# Side-chain replacements in a minibinder against a DinB family protein

The target is a DinB family protein from Fictibacillus, or possibly one domain of it. The site is a histidine-rich helical surface bordered by loops that carry aromatic residues, prolines and alanines.

Target sequence: MTIISEFRDSWLKHRVVLERLVQETESTHVRFKPWEGAMPLGELIVHIGSSGDMFLKTLLAGVFVSPAAPPEFETMNDVRSILQSYTEQTKQDFESLQPEHLEKEIDLFGYEASGRLWLENMRDHEIHHKGQLFVYVRMTGQENVPFFTLQPKRRQERS

Starting minibinder, 65 residues: MYLTEEERIEEAEFFLKRMFERIEKEKKELSPKSLRYAYKFAVQFAAPYFFSERIAEKAMERLKR

The two are predicted to dock like this:
């Protein structure tokens, strides 16, 4: 396994749970806000996808790439589709990453750091906001949420 | 390493200035929709993520002066 494929897998185990959480969120909550001024539920989900896309595009380019405007949405089904599209694009972008992209110093947000650090920040940012989404969903009254990451298989279950 | 509130606002202001400078350098290559989103991203997502909503708001107030 390469360093890049290990990192992709460490990110993907969180994205799979995010997609499950989003699939299981009731459609009436797309505009739910836990307090005045908070980012609405649907917008937060799209932001996670958009941010991940921006980080990967930046690494591939070796220079900051401004985030492309996401598709507009009205329904939770729109949000689910948008996130799925980001997931597929990000998986493809991971396949295009090379070791040189991790080593390059990139100025992002006024800070100079390696592509590796920015890729770590991409995953950390997603985990941070996924944690927020778990709280959002519980505040809507929904009791069941998935495990926070993809649970490793137990040995007896792998056969 | 604990920053005062004033120091945090100054860091957020610097952050936003750098993001705006980068967006302006790319603006000829961006559609109007993407340009608006790039500014929205900086102000509403990135700065509040790194500095909190309150500190980011105060930094924006200073930049508007």
């Amino acid at each position: 396994m390469t360093i890049i494929s290990e990192f992709r897998d460490s990110w993907l185990k969180h994205r799979v749970v995010l997609e499950r959480l989003v699939q299981e969120t009731e459609s009436t909550h797309v505009r739910f806000k836990p307090w005045e001024g908070a980012m609405p539920l649907g917008e937060l989900i799209v932001h996670i996808g958009s941010s991940g896309d921006m980080f990967l595009k930046t690494l591939l380019a070796g220079v900051f790439v401004s985030p492309a405007a996401p598709p507009e949405f009205e329904t939770m089904n729109d949000v689910r589709s948008i996130l799925q599209s980001y997931t597929e694009q990000t998986k493809q972008d991971f396949e295009s990453l090379q070791p040189e992209h991790l080593e390059k110093e990139i100025d992002l947000f006024g800070y100079e750091a390696s592509g590796r650090l920015w890729l770590e920040n991409m995953r950390d940012h997603e985990i941070h906001h996924k944690g927020q989404l778990f709280v959002y969903v519980r505040m809507t009254g929904q009791e069941n949420v998935p495990f926070f990451t993809l649970q490793p298989k137990r040995r007896q279950e792998r056969s | 390493m604990y920053l005062t509130e004033e120091e945090r606002i100054e860091e957020a202001e610097f952050f936003l200035k750098r993001m705006f400078e980068r967006i302006e350098k790319e603006k000829k290559e961006l559609s109007p929709k993407s340009l608006r989103y790039a500014y929205k991203f900086a102000v509403q997502f990135a700065a509040p993520y790194f500095f909190s909503e309150r500190i980011a708001e105060k930094a924006m107030e200073r930049l508007k002066r």

All structures and changes in binding described here come from calculation, not experiment. Each step is applied to the running best and compared with it.

## 1. E26Q

Glu26 sits in the binder's first helix. The starting design cannot be placed reliably on the target, so it has no contacts to describe. With glutamine, predicted affinity rises, and E26Q is kept.

Gln26 hydrogen-bonds to the backbone of target Phe64 and Ser66 and to the Ser66 side chain. An amide can donate hydrogen bonds as well as accept them, which probably suits this loop better than a carboxylate.

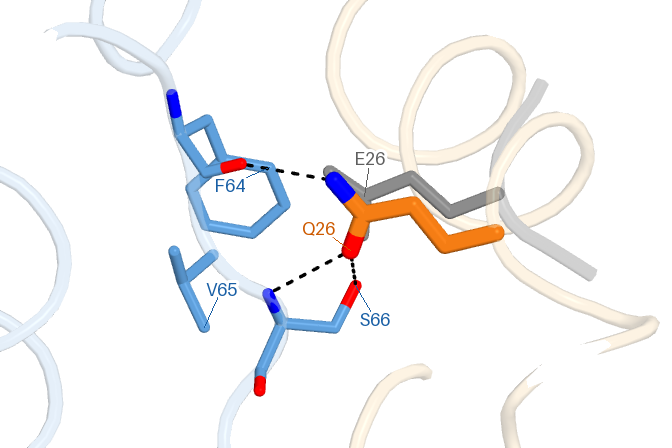
E26Q beside target Phe64, Val65 and Ser66, with the old side chain gray, the new one orange and target residues blue. Each close-up shows one of several predicted models, with close polar atoms joined by dashes; the description keeps to bonds found in a majority of the models.

## 2. I23H, Q26N, Y37F and A38T

In the binder's first helix, Ile23 grazes target Phe64 and Ser66, where Gln26 makes its hydrogen bonds. In the second, Tyr37 hydrogen-bonds to target Ser50 and lies along Pro67 to Pro70, while Ala38 brushes Ser66 and Pro67.

The calculation strongly disfavors this set, and no reliable complex remains. A shorter amide and a missing hydroxyl could both cost hydrogen bonds, but the four effects cannot be separated.

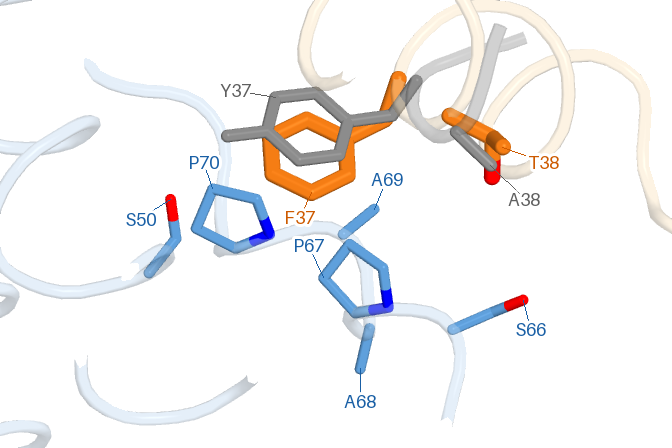
Y37F and A38T with target Ser50 and Ser66 to Pro70.

## 3. Q26A and K33G

Gln26 bonds to the target loop at Phe64 and Ser66. Lys33, in the binder's second helix, rests against target Ala69 and forms a salt bridge with Glu72.

Predicted affinity falls sharply, and the binder's placement becomes uncertain. Both replacements remove polar groups that engage the loop, and glycine may also loosen the helix.

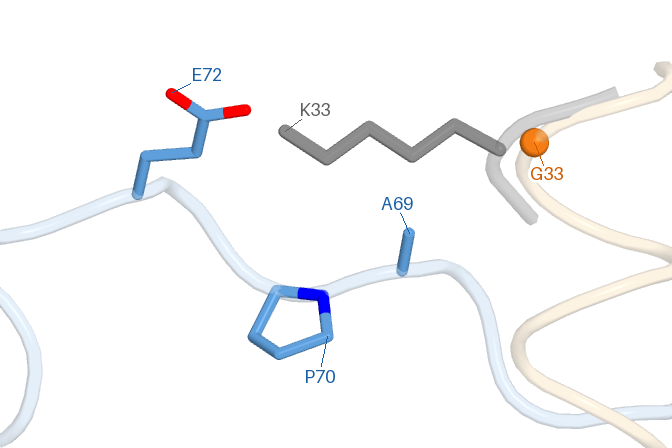
K33G near target Ala69, Pro70 and Glu72.

## 4. F50K

Phe50, at the end of the binder's second helix, leans on target Phe109. The lysine variant is more likely to bind, by the model, and becomes the running best.

Lys50 only skims target Tyr111, but contacts shift elsewhere. Binder Ile23 settles against Phe64, and Tyr37 and Phe41 against Ser50, while binder Phe45 leaves Met39 and Tyr49 leaves His125 and His128. The gain may reflect this reseating more than any lysine contact.

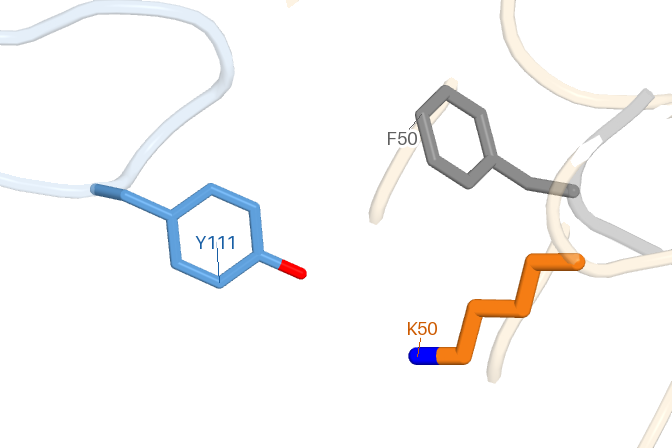
F50K near target Tyr111, with the old binder laid onto the new pose.

## 5. Y37S and K50Y

Binder Tyr37 spans target Ser50 and the stretch from Pro67 to Pro70, whereas Lys50 has only a glancing contact with target Tyr111. Replacing both brings a large fall in predicted affinity.

Ser37 reaches only Ala69, and Tyr50 still hardly meets Tyr111. Binder Ser34 also loses its hydrogen bond to the Ala69 backbone. Removing the ring at 37 looks the likelier cause, though it is not tested alone here.

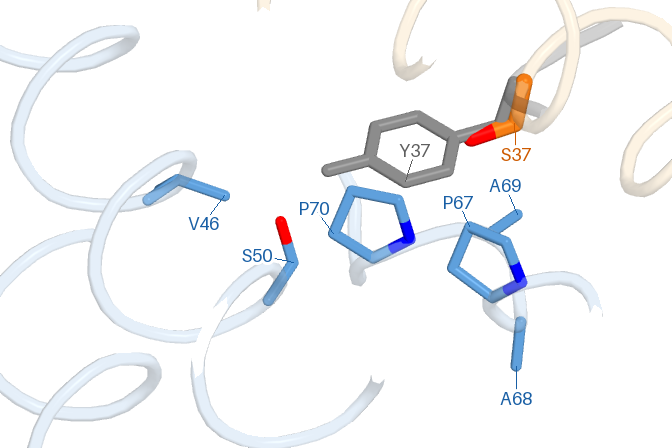
Y37S with target Val46, Ser50 and Pro67 to Pro70.

## 6. I23Y and E53Q

Binder Ile23 now sits against target Phe64. Glu53, in the third helix, lies at the fringe of target Trp35, Gly37 and Ala38.

By the model, this variant is far less likely to bind, and it has no dependable placement. Tyrosine may be too bulky beside Phe64, although losing the charge at 53 could contribute.

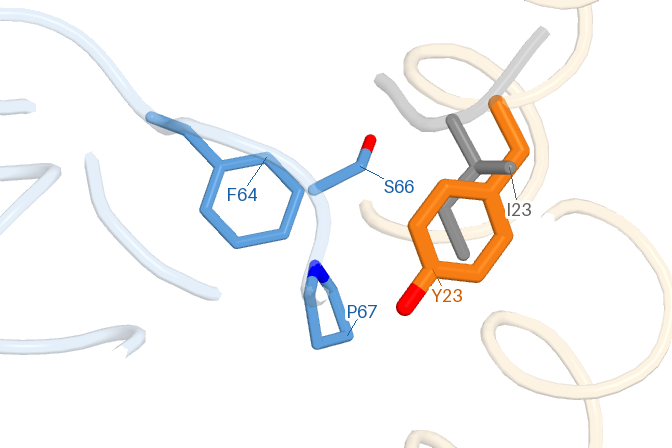
I23Y beside target Phe64, Ser66 and Pro67.

## 7. Y37N

This replacement changes only binder Tyr37, which links target Ser50 to the loop from Pro67 to Pro70. Predicted affinity falls steeply.

No trustworthy complex emerges. Asparagine can form hydrogen bonds, but it probably lacks both the reach to Ser50 and the broad face needed to cover the prolines and alanines.

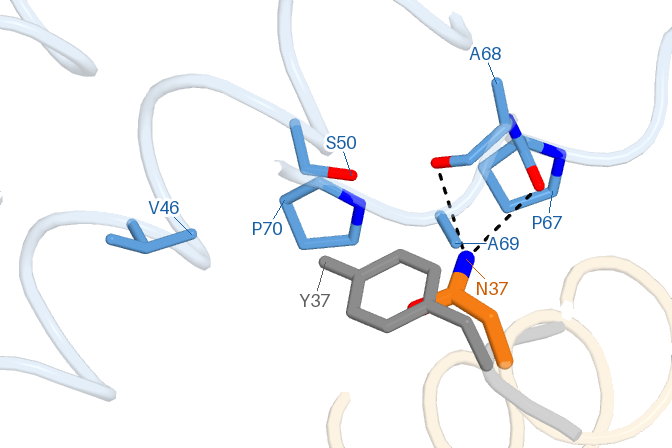
Y37N with target Val46, Ser50 and Pro67 to Pro70.

## 8. I23V and Y37W

Binder Ile23 contacts target Phe64, and Tyr37 lies between target Ser50 and the proline-rich loop. The pair of replacements is disfavored by the calculation and dropped.

Val23 still meets Phe64. Trp37 keeps the loop contacts and a hydrogen bond to Ser50, and adds target Val46. Elsewhere, binder Lys50 gains a hydrogen bond to Tyr111, while Gln44 loses one to target Glu43. The larger ring may shift the helix, but the smaller valine could also be responsible.

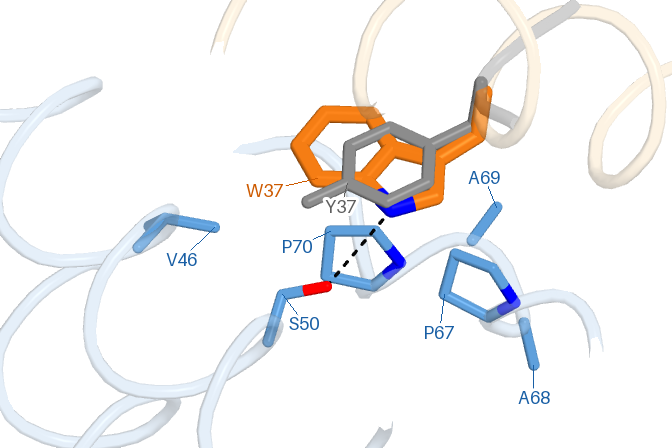
Y37W among target Val46, Ser50 and Pro67 to Pro70.

## 9. R18H and F45M

Arg18, in the binder's first helix, touches target Gly110. Phe45, in the second, nestles among target His47, Phe55, Phe109 and His125. Predicted affinity rises, and both replacements carry forward.

His18 and Met45 keep the same partners, so the contacts do not explain the gain. Flexible methionine may fit more easily among those rings, but neither replacement can take the credit alone.

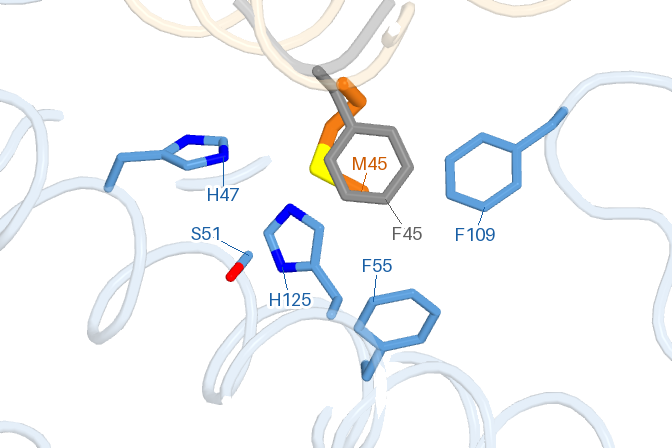
F45M with target His47, Ser51, Phe55, Phe109 and His125.

## 10. Q26F and K33R

Binder Gln26 hydrogen-bonds to target Phe64 and Ser66, while Lys33 touches target Ala69 and pairs with Glu72. The model rates the variant less likely to bind than the running best.

Arg33 retains the salt bridge and adds a hydrogen bond to the target's Pro70 backbone. Phe26 lies over Phe64 to Ser66 without glutamine's hydrogen bonds, and binder Leu30 loses Ser66. The lost bonds plausibly outweigh what arginine adds.

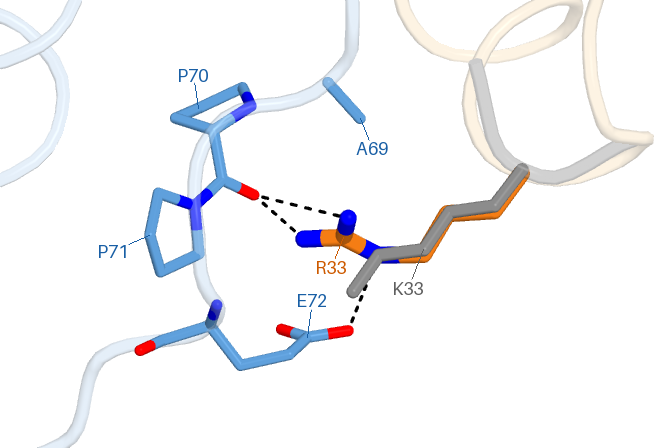
K33R beside target Ala69, Pro70, Pro71 and Glu72.

## 11. I23S and Y37L

Binder Ile23 offers a nonpolar surface to target Phe64, and Tyr37 engages target Ser50 and Pro67 to Pro70. The calculation heavily disfavors the new combination and cannot settle on a complex.

Leucine is hydrophobic but has neither a flat ring nor a polar tip, and serine gives Phe64 little to rest on. Either loss could matter.

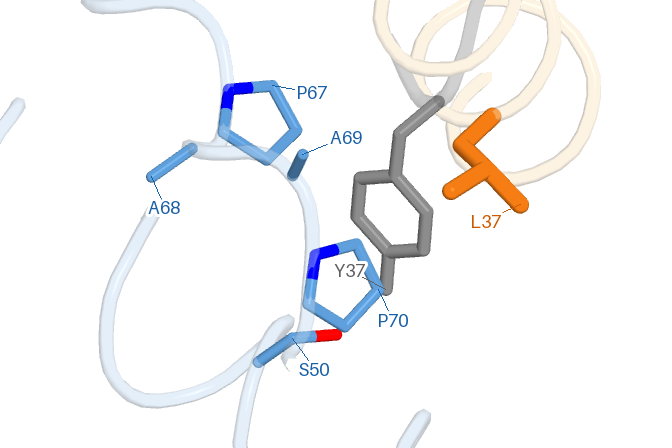
Y37L with target Ser50 and Pro67 to Pro70.

## 12. P48G and F51N

Pro48 lies late in the binder's second helix and Phe51 in the following loop, neither in steady contact with the target. This pair is favored by the calculation and joins the running best.

Gly48 makes no lasting contact either, and Asn51 just brushes target His128. However, binder Glu11 and Tyr49 gain hydrogen bonds to target Tyr111 and Asn121 respectively, and binder Phe41 reaches His47. The benefit is probably indirect, perhaps through a freer backbone near the helix end.

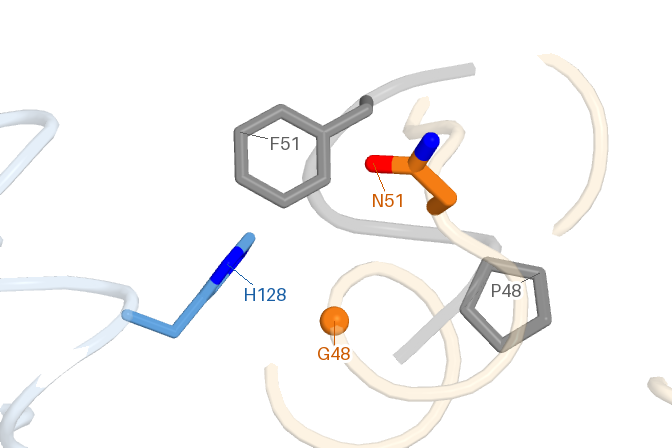
P48G and F51N with target His128, the old binder laid onto the new pose.

## 13. M19F and L30K

Met19, in the binder's first helix, touches target Phe64 and Phe109. Leu30, in the loop after that helix, rests on target Ser66. There is a large fall in predicted affinity.

Both new residues keep those partners, but binder Gln26 loses its bond to the Ser66 side chain, Ser34 leaves target Ala68, and Met45 leaves Phe109. A rigid ring at 19 may push its neighbors away, though Lys30 could share the blame.

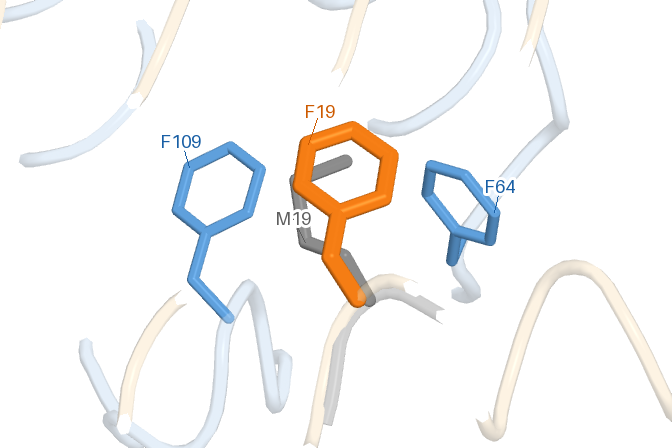
M19F beside target Phe64 and Phe109.

## 14. M19W

Here binder Met19 alone is replaced, at its contact with target Phe64 and Phe109. The result is much less likely to bind, by the model.

Trp19 keeps both partners and adds target Met54, yet binder Ser34, Ala38 and Met45 lose Ala68, Pro67 and Phe109 respectively. Together with step 13, this suggests that an aromatic side chain here props the interface apart.

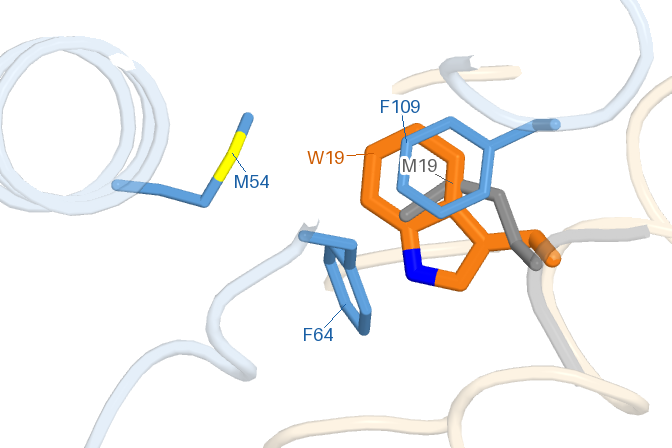
M19W with target Met54, Phe64 and Phe109.

## 15. F15M and M45Y

Phe15, in the binder's first helix, meets target Phe109, and binder Met45 sits among His47, Phe55, Phe109 and His125. Predicted affinity falls, so the running best stands.

Met15 keeps Phe109, but Tyr45 loses His47, and binder Tyr49 loses both Phe109 and its bond to Asn121. As in step 9, the pocket may prefer methionine to a ring, although each comparison includes another replacement.

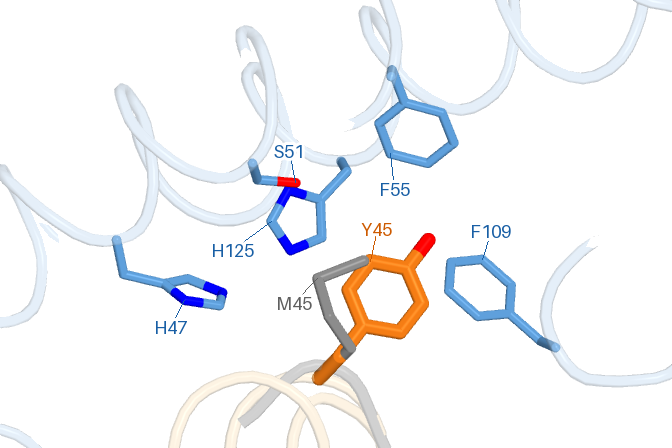
M45Y with target His47, Ser51, Phe55, Phe109 and His125.

## 16. F14Y

Phe14, in the binder's first helix, lies against target Gly110 and Tyr111. Predicted affinity is essentially unchanged, and the running best stays as it is.

Tyr14 preserves those contacts and adds a hydrogen bond to the Gly110 backbone. That bond may do little more than repay the cost of displacing water.

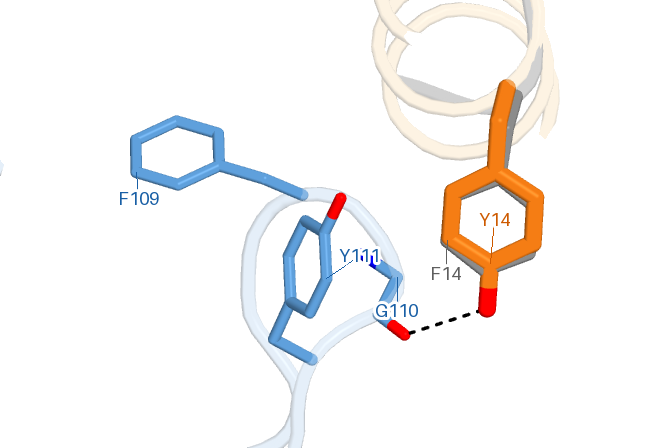
F14Y beside target Phe109, Gly110 and Tyr111.

## 17. F14Y, R22S, E57R and M60Y

Binder Phe14 touches target Gly110 and Tyr111. Arg22, in the same helix, contacts target Phe64 and forms a salt bridge with Asp107. Glu57 and Met60, in the third helix, have no persistent target partners. The calculation favors the set, and all four are kept.

Tyr14 again bonds to Gly110, Ser22 keeps Phe64 without the salt bridge, and Arg57 and Tyr60 stay out of steady contact. Binder Gln44 gains His47, while Ser34 loses Ala68 and Met45 loses Phe109. Since F14Y alone is neutral, the gain probably involves the others, but the contacts do not say how.

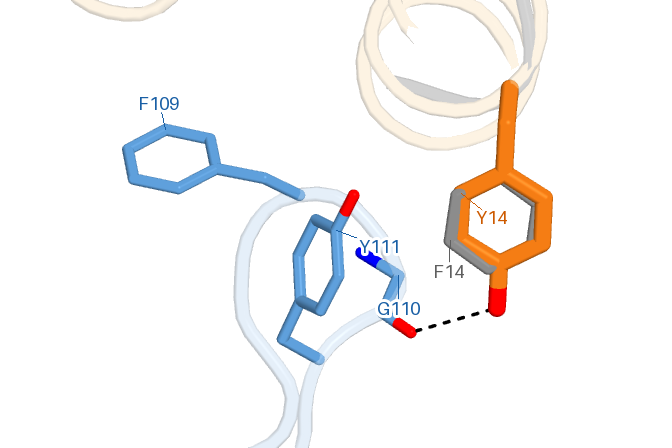
F14Y with target Phe109, Gly110 and Tyr111.

## 18. S22A and K50F

Binder Ser22 sits against target Phe64, and Lys50 only skims target Tyr111. By the model, the variant is more likely to bind, and both replacements are retained.

Ala22 keeps Phe64, while the restored Phe50 scarcely meets Tyr111. Binder Phe15 gains Tyr111 and Ser34 and Met45 recover Ala68 and Phe109, though Tyr37 sits less closely on Ser50 and Ala38 leaves Pro67. Alanine may suit both the helix and the neighboring ring. Lysine does better than phenylalanine in step 4, so either Ala22 drives this gain or the preference at 50 depends on its surroundings.

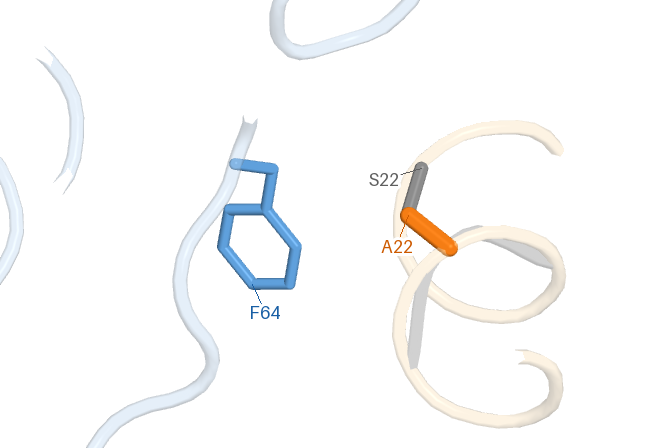
S22A beside target Phe64.

## What the predictions favor for this target

The design from step 18 is the best overall, with a confidently modelled interface and far higher predicted affinity than the start.

Final sequence: MYLTEEERIEEAEYFLKHMFEAIEKQKKELSPKSLRYAYKFAVQMAAGYFNSERIARKAYERLKR

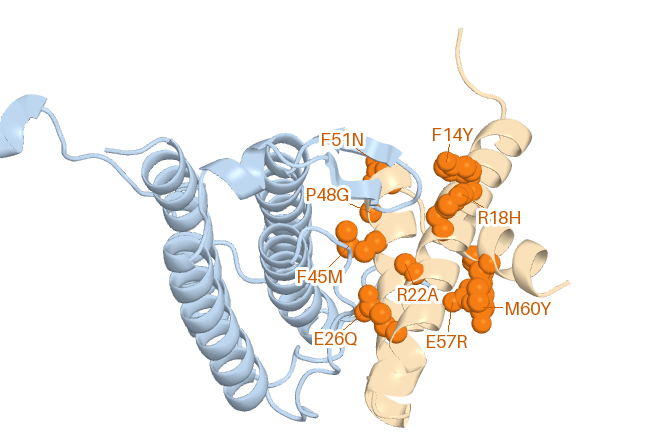
The whole final complex, with the target pale blue, the binder pale orange and side chains that differ from the start as orange spheres.

The predictions favor a binder that follows the target loop from Phe64 to Glu72. The clearest preferences are glutamine at binder position 26, hydrogen-bonding to the loop's backbone, and tyrosine at 37, covering Pro67 to Pro70 while bonding to Ser50. Binder Ala22 and Ile23 add nonpolar contact with Phe64, Ser34 bonds to the Ala69 backbone, and Lys33 supplies a positive charge for Glu72, though none of these is tested alone.

On the target's helices, binder Phe41 and Met45 provide hydrophobic contact, while Lys40, Gln44 and Tyr49 make polar links to target Glu43, His47 and Asn121 respectively. Rings at binder positions 14, 15 and 18 cover target Phe109 to Tyr111, and a flexible methionine at 19 suits the space by Phe64 and Phe109.

The predictions argue against aromatic bulk at 19, smaller side chains at 37 and a carboxylate at 26. With less certainty, because the replacements come in groups, they also disfavor other substitutes for Gln26, polar or bulky residues at 23, tryptophan at 37 and a ring at 45. An extra local contact is no assurance of higher predicted affinity, especially when it costs contacts elsewhere.